# Antibody variants against Migration and invasion enhancer 1

The target is Migration and invasion enhancer 1 from Culicidae: MENIVKNENINVTPQTRVEIEYCNICNSKPQCLELATIIRERIPDAEVVCRSGRRGSFEVQINDTLVHSKLSSLAFPDYEQVVENVRNAKEGRPVQTVAQQPITECVVQ

The starting Fv, with each chain numbered sequentially: VH: QVQLVQSGAEVKKPGASVKVSCKASGYTFTDHYMHWVRQAPGQGLEWMGYIIALFGEIKYNEKFKGKATMTSDTSASTAYMELSSLRSDDTAVYYCARSKYIRPTAFNYWGQGTTVTVSS VL: DIVMTQSPSTLSASVGDRVTITCKASQSIDDGLAWYQQKPGKAPKLLISDATKLRSGVPSRFSGSGSGTEFTLTISSLQPDDFATYFCQQEYNNIFTFGQGTKLEIK

Modelled complex:
Amino acid sequence: MENIVKNENINVTPQTRVEIEYCNICNSKPQCLELATIIRERIPDAEVVCRSGRRGSFEVQINDTLVHSKLSSLAFPDYEQVVENVRNAKEGRPVQTVAQQPITECVVQ
Amino acid sequence: QVQLVQSGAEVKKPGASVKVSCKASGYTFTDHYMHWVRQAPGQGLEWMGYIIALFGEIKYNEKFKGKATMTSDTSASTAYMELSSLRSDDTAVYYCARSKYIRPTAFNYWGQGTTVTVSS
Amino acid sequence: DIVMTQSPSTLSASVGDRVTITCKASQSIDDGLAWYQQKPGKAPKLLISDATKLRSGVPSRFSGSGSGTEFTLTISSLQPDDFATYFCQQEYNNIFTFGQGTKLEIK
Repeated sequence: MENIVKNENINVTPQTRVEIEYCNICNSKPQCLELATIIRERIPDAEVVCRSGRRGSFEVQINDTLVHSKLSSLAFPDYEQVVENVRNAKEGRPVQTVAQQPITECVVQ
Repeated sequence: QVQLVQSGAEVKKPGASVKVSCKASGYTFTDHYMHWVRQAPGQGLEWMGYIIALFGEIKYNEKFKGKATMTSDTSASTAYMELSSLRSDDTAVYYCARSKYIRPTAFNYWGQGTTVTVSS
Repeated sequence: DIVMTQSPSTLSASVGDRVTITCKASQSIDDGLAWYQQKPGKAPKLLISDATKLRSGVPSRFSGSGSGTEFTLTISSLQPDDFATYFCQQEYNNIFTFGQGTKLEIK
């Protein structure tokens, strides 16, 4: 192959990045790892990071967009809705706040 | 395409007040910390405080309590900082800056700065 | 109150040089340290967050190291675009403090 450049533009699309903040004192690290596992299984090229942080937290951010806040909603996220948002972000579609499910604010999970 | 656009330069007399605005676009305004940072002529940077609408939280650097008042208008995606009882040593460039929501340790986007000049 | 001390205050160097700027915290701040570049008349530009994490789009000749109380910004091979003022900034418990800055000048 005579130095044929298959793709002159070798820049890759930015990887979909998921950051999840959890409360270590609340023992919510297992929930973060479970969600991270589900995301990685469904969307293998997503970068998922679990980080301990604020007391009472379980905060999910996708590419700079906050999609869930336990600090605000007092509830854990619907995992399937998180996965769908990660898929939307990967495919260039808008992500939606899981907190659009205000029912959880009334029930307090 | 996160963008922070600040109001224009101001010239004020000692004792007056000034209100600087910072209009945000390209992200959900309520969900991120908005900081204010000043830079006096020829000097370094000083953090003044932050506001975040998601929690209704405002935090001031103690040095600027009583001098600065931070507010926001969520419907306009705009943060404001008002300086009262201006003195000549309040002459500076004032920046708004956004940090990340998770691990908000760094200011990843900055406004262009607003020059406030206080002179007789 | 955490004090951030940068050294040196001014640094003269030539294109191609390796330069190192140091920032020392008066107490441990873990890895809550950022580095900024500022050119005259412009807002600061974030280079590095969390002591070592290079921001997307920043040239790989920039690197950060350190933890706790002592942090270093390194430019492995200076380019003409790198002559500017550099600031470190700490965060600890939602309090933010900048170093006094280091002016990097052409020799």

All structures and effects here are computed rather than measured, with each outcome resting on a model's assessment of the predicted interface.

## 1. What does VH K100Y+Y101L do in CDR-H3?

The modelled interface deteriorates sharply. VH Lys100 forms a salt bridge with target Glu19, while VH Tyr101 hydrogen-bonds to target Glu59. Neither replacement can offer the same bond, and the variant cannot be placed reliably. Poorer variants are dropped, so the start remains the working design.

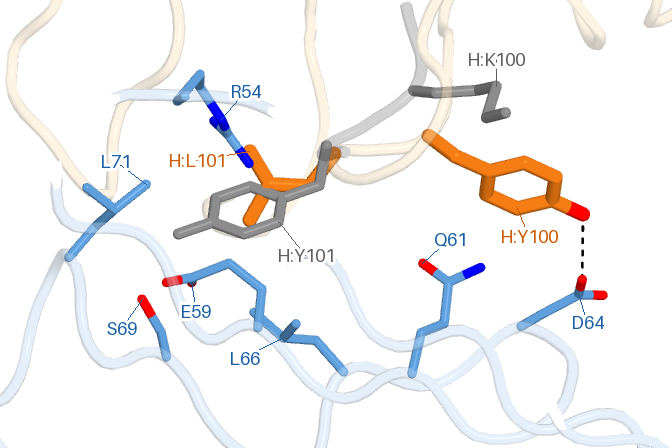
VH K100Y+Y101L near target Glu59 and Asp64, with old side chains gray, new ones orange and target residues blue. The close-ups each come from a single predicted structure, whose polar contacts are dashed; the description keeps to bonds found in a majority of the models.

## 2. How does VH Y101D fare alone?

It is predicted to be strongly deleterious. Besides its hydrogen bond, the tyrosine lies against target Glu59 and Leu66. Aspartate probably gives up that packing while bringing negative charge toward the glutamate.

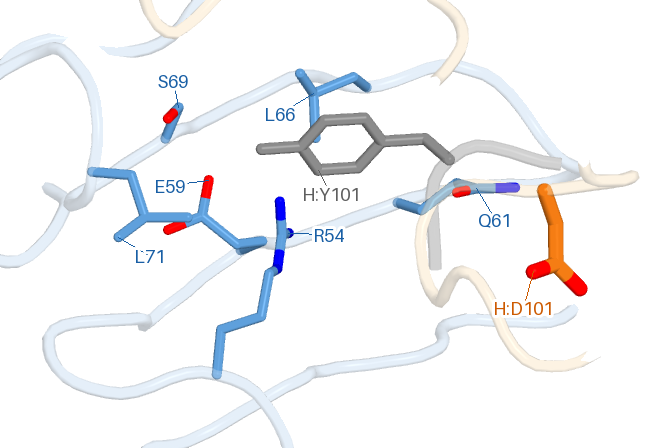
VH Y101D with target Glu59 and Leu66.

## 3. Can CDR-H3 spare its arginines in VH R98A+R103S?

This variant is expected to be a much weaker binder. VH Arg98 pairs with target Asp64, and VH Arg103 rests against target Arg51 despite their like charges. The short replacements plausibly lose both contacts, though either loss could dominate.

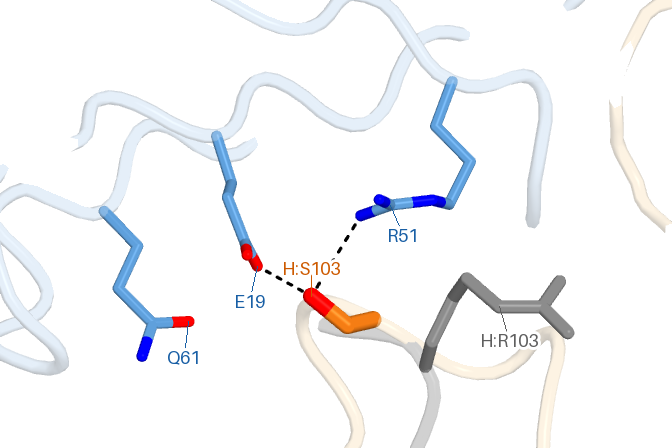
VH R103S with target Glu19 and Arg51.

## 4. What follows from VH L54D+I102G?

The modelled interaction gets far weaker. VH Leu54 in CDR-H2 sits against target Ser72, and VH Ile102 in CDR-H3 nestles among target Glu19, Glu21, Glu59 and Gln61. Aspartate is costly to bury and glycine has no side chain, so packing may suffer in both loops.

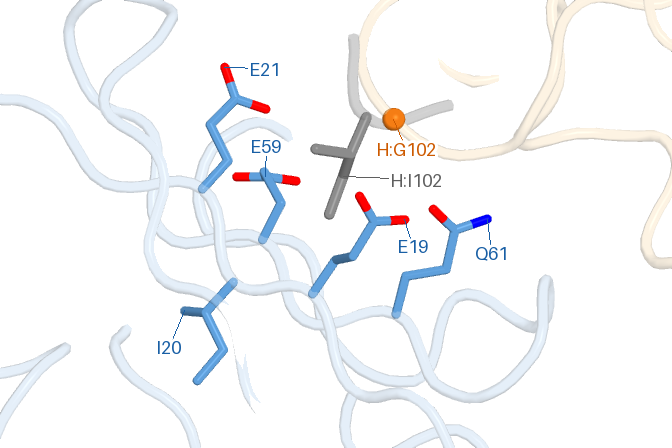
VH I102G, overlaid on the earlier pose, with target Glu19, Glu21 and Gln61.

## 5. Can VH Y33K+Y101N stand in for two tyrosines?

The result is a much poorer predicted binder. VH Tyr33 in CDR-H1 hydrogen-bonds to target Arg54, which might repel a lysine. Asparagine at VH 101 can form hydrogen bonds but lacks the ring that covers target Glu59 and Leu66.

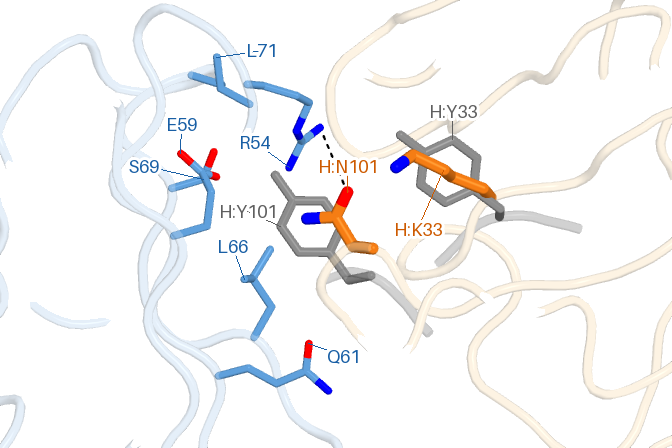
VH Y33K+Y101N with target Arg54 and Glu59.

## 6. What about sizeable neutral residues, as in VH R98Q+R103Y?

The pair is predicted to be highly deleterious. Tyrosine could in principle replace VH Arg103 against target Arg51, but glutamine cannot reproduce the salt bridge from VH Arg98 to target Asp64. That loss, shared with variant 3, is one possible cause.

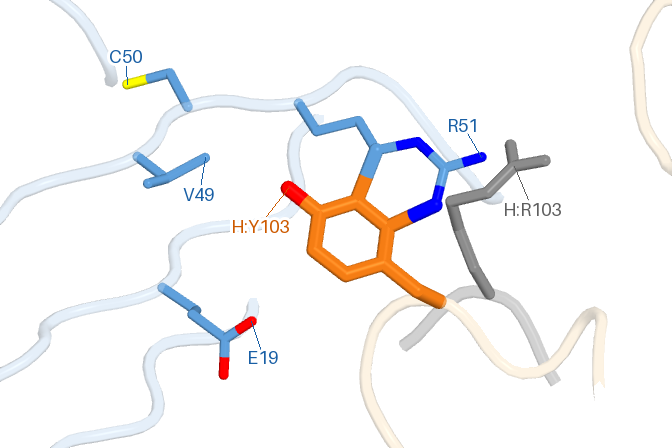
VH R103Y with target Glu19 and Arg51.

## 7. How does the interface respond to VH H32N+I102K?

The modelled interface deteriorates greatly. VH His32 in CDR-H1 hydrogen-bonds to the backbone of target Asp64, which asparagine may not reach. Lysine at VH 102 looks suited to the surrounding target glutamates, yet any attraction fails to rescue this pair.

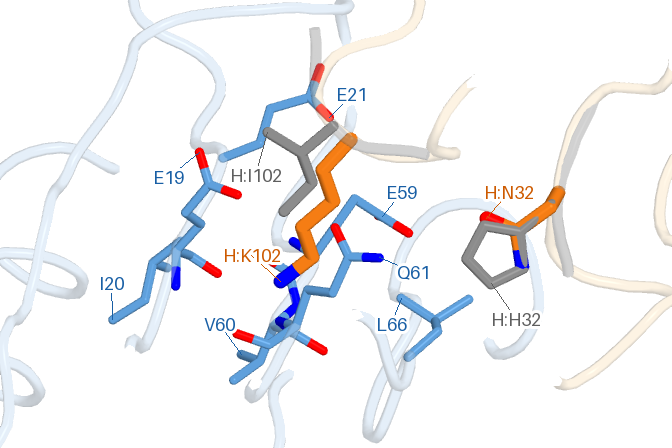
VH H32N+I102K, overlaid on the earlier pose, with target Glu19, Glu21 and Glu59.

## 8. What if VH R98I+I102R swaps two CDR-H3 residues?

A far weaker binder is expected. Net charge is unchanged, but target Asp64 loses its partner at VH 98, and a long, flexible side chain replaces the compact one beside target Glu59 and Gln61. Placement apparently matters more than composition.

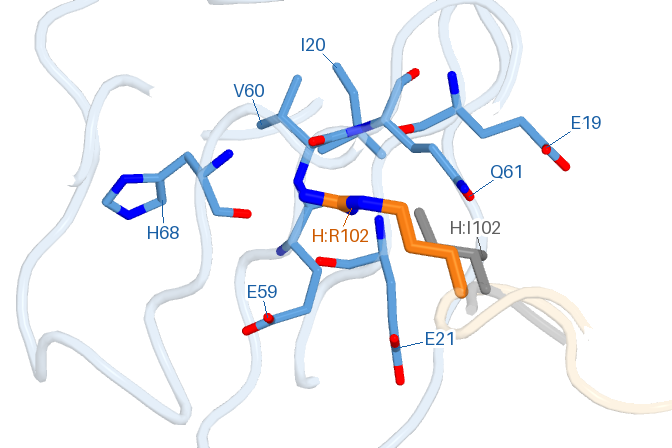
VH I102R, overlaid on the earlier pose, with target Glu59 and Gln61.

## 9. Where does VH K100G+I102L rank?

It is a poorer predicted binder than the working design, though the drop is smaller than the preceding ones. Glycine removes the salt bridge to target Glu19. Leucine stays hydrophobic and may preserve some packing among the target glutamates, but no dependable pose confirms this.

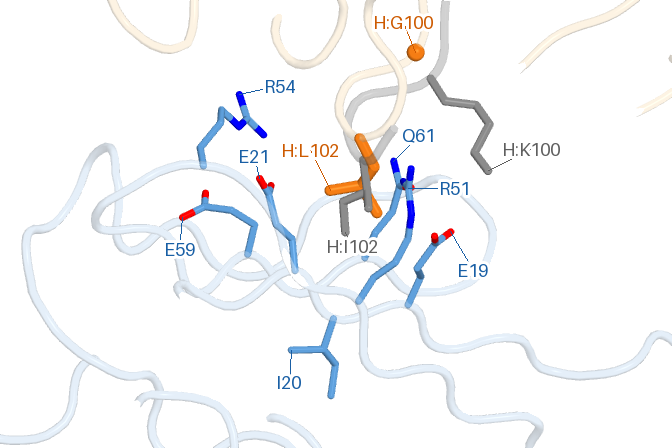
VH K100G+I102L with target Glu19 and Glu21.

## 10. What happens with VH Y101L+I102H?

The modelled interaction gets much weaker. As in variant 1, leucine cannot supply the hydrogen bond to target Glu59. Histidine adds a flat, polar ring where isoleucine fits against target Glu21 and Gln61, so both substitutions may contribute.

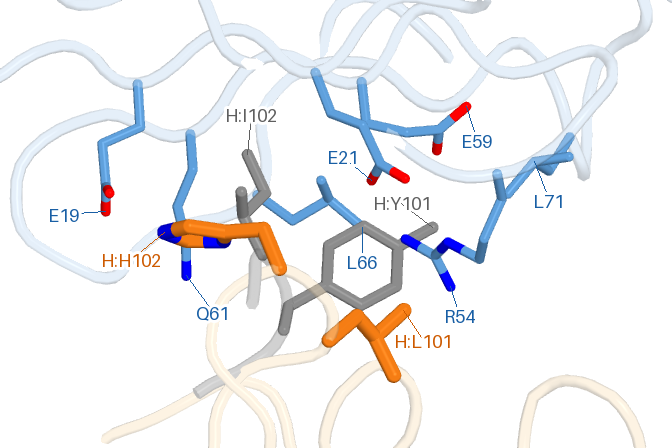
VH Y101L+I102H, overlaid on the earlier pose, with target Glu59, Gln61 and Leu66.

## 11. What is the effect of VH L54P+N108W?

It is predicted to be severely deleterious. Proline may distort CDR-H2 where leucine meets target Ser72. VH Asn108 in CDR-H3 has no consistent target contact, so the contacts cannot tell us what tryptophan does there.

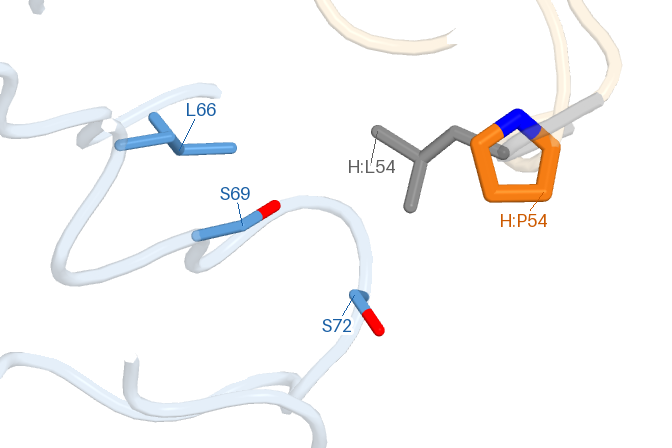
VH L54P with target Leu66, Ser69 and Ser72.

## 12. Does polarity matter in VH L54N?

The modelled interface deteriorates markedly, and the start is still the working design. Asparagine roughly resembles leucine in shape but is polar. This lone substitution suggests that the spot beside target Ser72 favors hydrophobic packing, despite serine's hydroxyl.

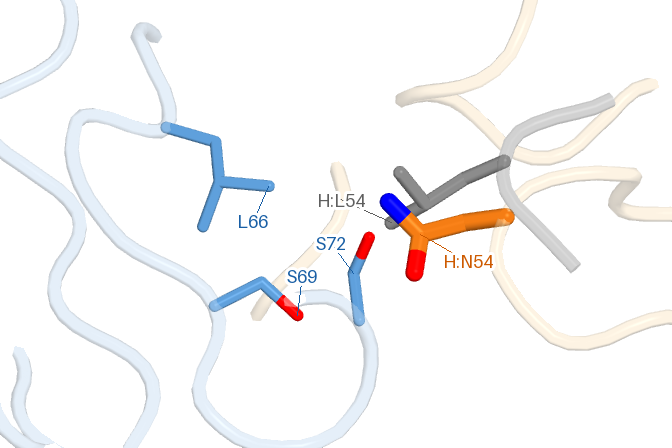
VH L54N with target Leu66, Ser69 and Ser72.

## 13. What does VH L54I+F55L do in CDR-H2?

The pair is predicted to be beneficial and enters the working design. Where leucine rested on target Ser72, VH Ile54 only grazes target Leu66, Ser69 and Ser72. VH Leu55 keeps phenylalanine's contact with target Leu71. Reshaped hydrophobic side chains may fit more comfortably, but the contacts show no clear gain, and neither substitution can be credited alone.

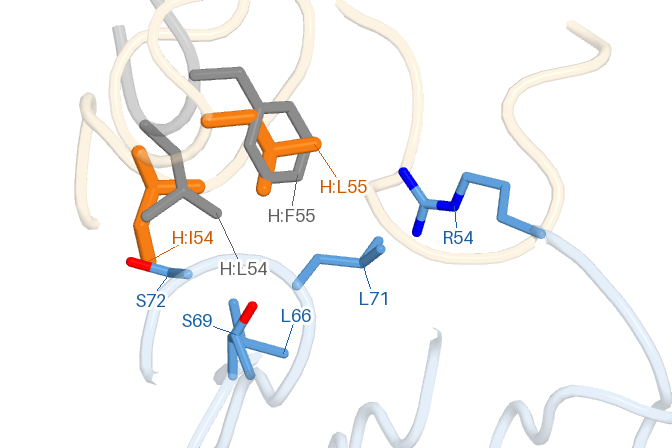
VH L54I+F55L with target Leu71 and Ser72.

## 14. Does moving a branch point with VH I52L matter?

The modelled interaction gets stronger, and the substitution is kept. VH Ile52 in CDR-H2 has no lasting target contact, whereas leucine brushes target Arg54. VH Leu55 also gains packing against target Ser72, so the benefit may come indirectly from how the loop settles.

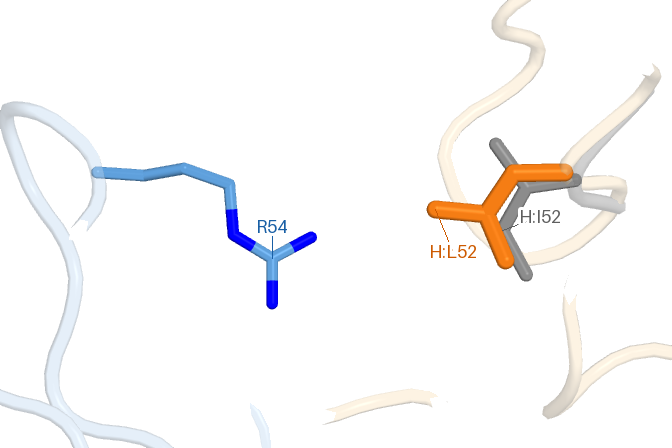
VH I52L with target Arg54.

## 15. How does VH D31F+Y101Q compare?

It is a far poorer predicted binder and is set aside. In the working design, VH Asp31 in CDR-H1 touches target Leu66. VH Tyr101 lies against target Arg54, Glu59 and Leu66 and hydrogen-bonds to Glu59 and Ser69. Glutamine probably cannot fill both roles, whatever phenylalanine offers beside Leu66.

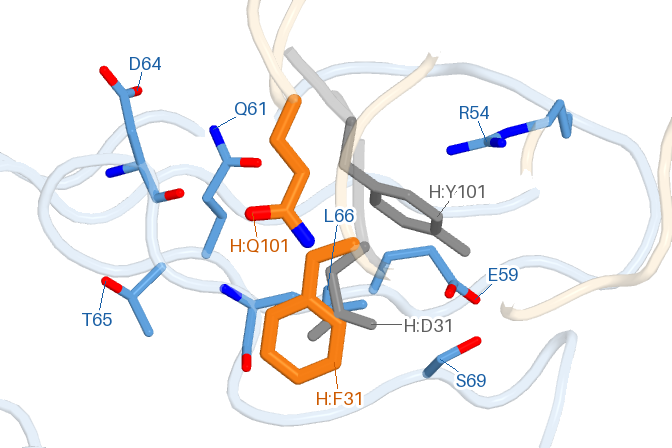
VH D31F+Y101Q, overlaid on the earlier pose, with target Glu59, Leu66 and Ser69.

## 16. What comes of VH K100R + VL K53R?

The modelled interface improves, and both substitutions are carried forward. VH Arg100 retains lysine's salt bridge to target Glu19 and its proximity to target Arg17. It adds a salt bridge and packing with target Asp64, plus a hydrogen bond to the backbone of target Asn63.

In CDR-L2, VL Lys53 has no stable contact in the preceding design, while arginine leans on target Arg17 despite the like charge. Arginine's broad, flat end group plausibly allows more bonding and packing, but the pose also shifts, and the two contributions cannot be separated.

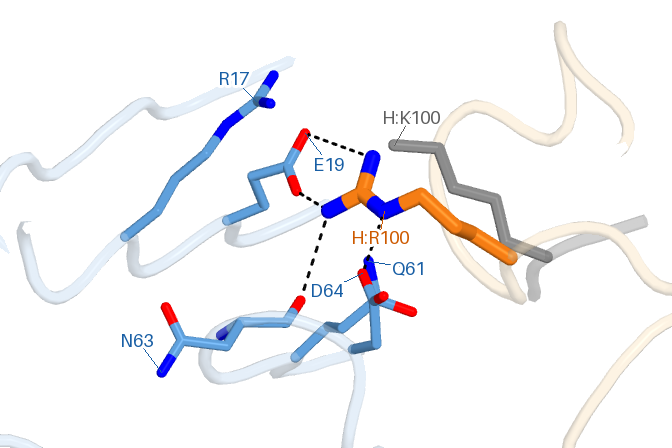
VH K100R with target Glu19, Asn63 and Asp64.

## What does this target want from a binder?

Variant 16 is the best overall, combining VH I52L+L54I+F55L+K100R with VL K53R, and is expected to be a much stronger binder than the start.

Its sequence: VH: QVQLVQSGAEVKKPGASVKVSCKASGYTFTDHYMHWVRQAPGQGLEWMGYILAILGEIKYNEKFKGKATMTSDTSASTAYMELSSLRSDDTAVYYCARSRYIRPTAFNYWGQGTTVTVSS VL: DIVMTQSPSTLSASVGDRVTITCKASQSIDDGLAWYQQKPGKAPKLLISDATRLRSGVPSRFSGSGSGTEFTLTISSLQPDDFATYFCQQEYNNIFTFGQGTKLEIK

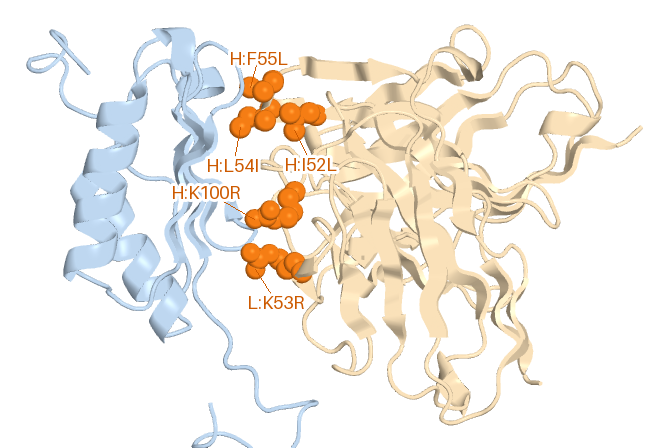
The final complex, with the target pale blue, the binder pale orange and side chains that differ from the start as orange spheres.

The predictions favor a CDR-H3 that meets the target's acidic strands and neighboring loop with both charge and shape. That means arginines at VH 98 and 100 for target Asp64 and Glu19, tyrosine at VH 101 for packing and hydrogen bonds, and compact isoleucine at VH 102. Of these, only Tyr101 is tested alone.

In CDR-H2, they favor aliphatic side chains: leucine at VH 52, with VH Ile54 and Leu55 at the target's Leu71–Ser72 helical patch. The best model also keeps VH Asp31, His32, Tyr33 and Arg103 in contact and sets VL Arg53 against target Arg17.

The predictions argue against polar residues at VH 54 and against losing the tyrosine at VH 101. With evidence only from pairs, they also disfavor neutralizing VH 98 or 100, and putting positive charge at VH 102 merely because glutamates surround it.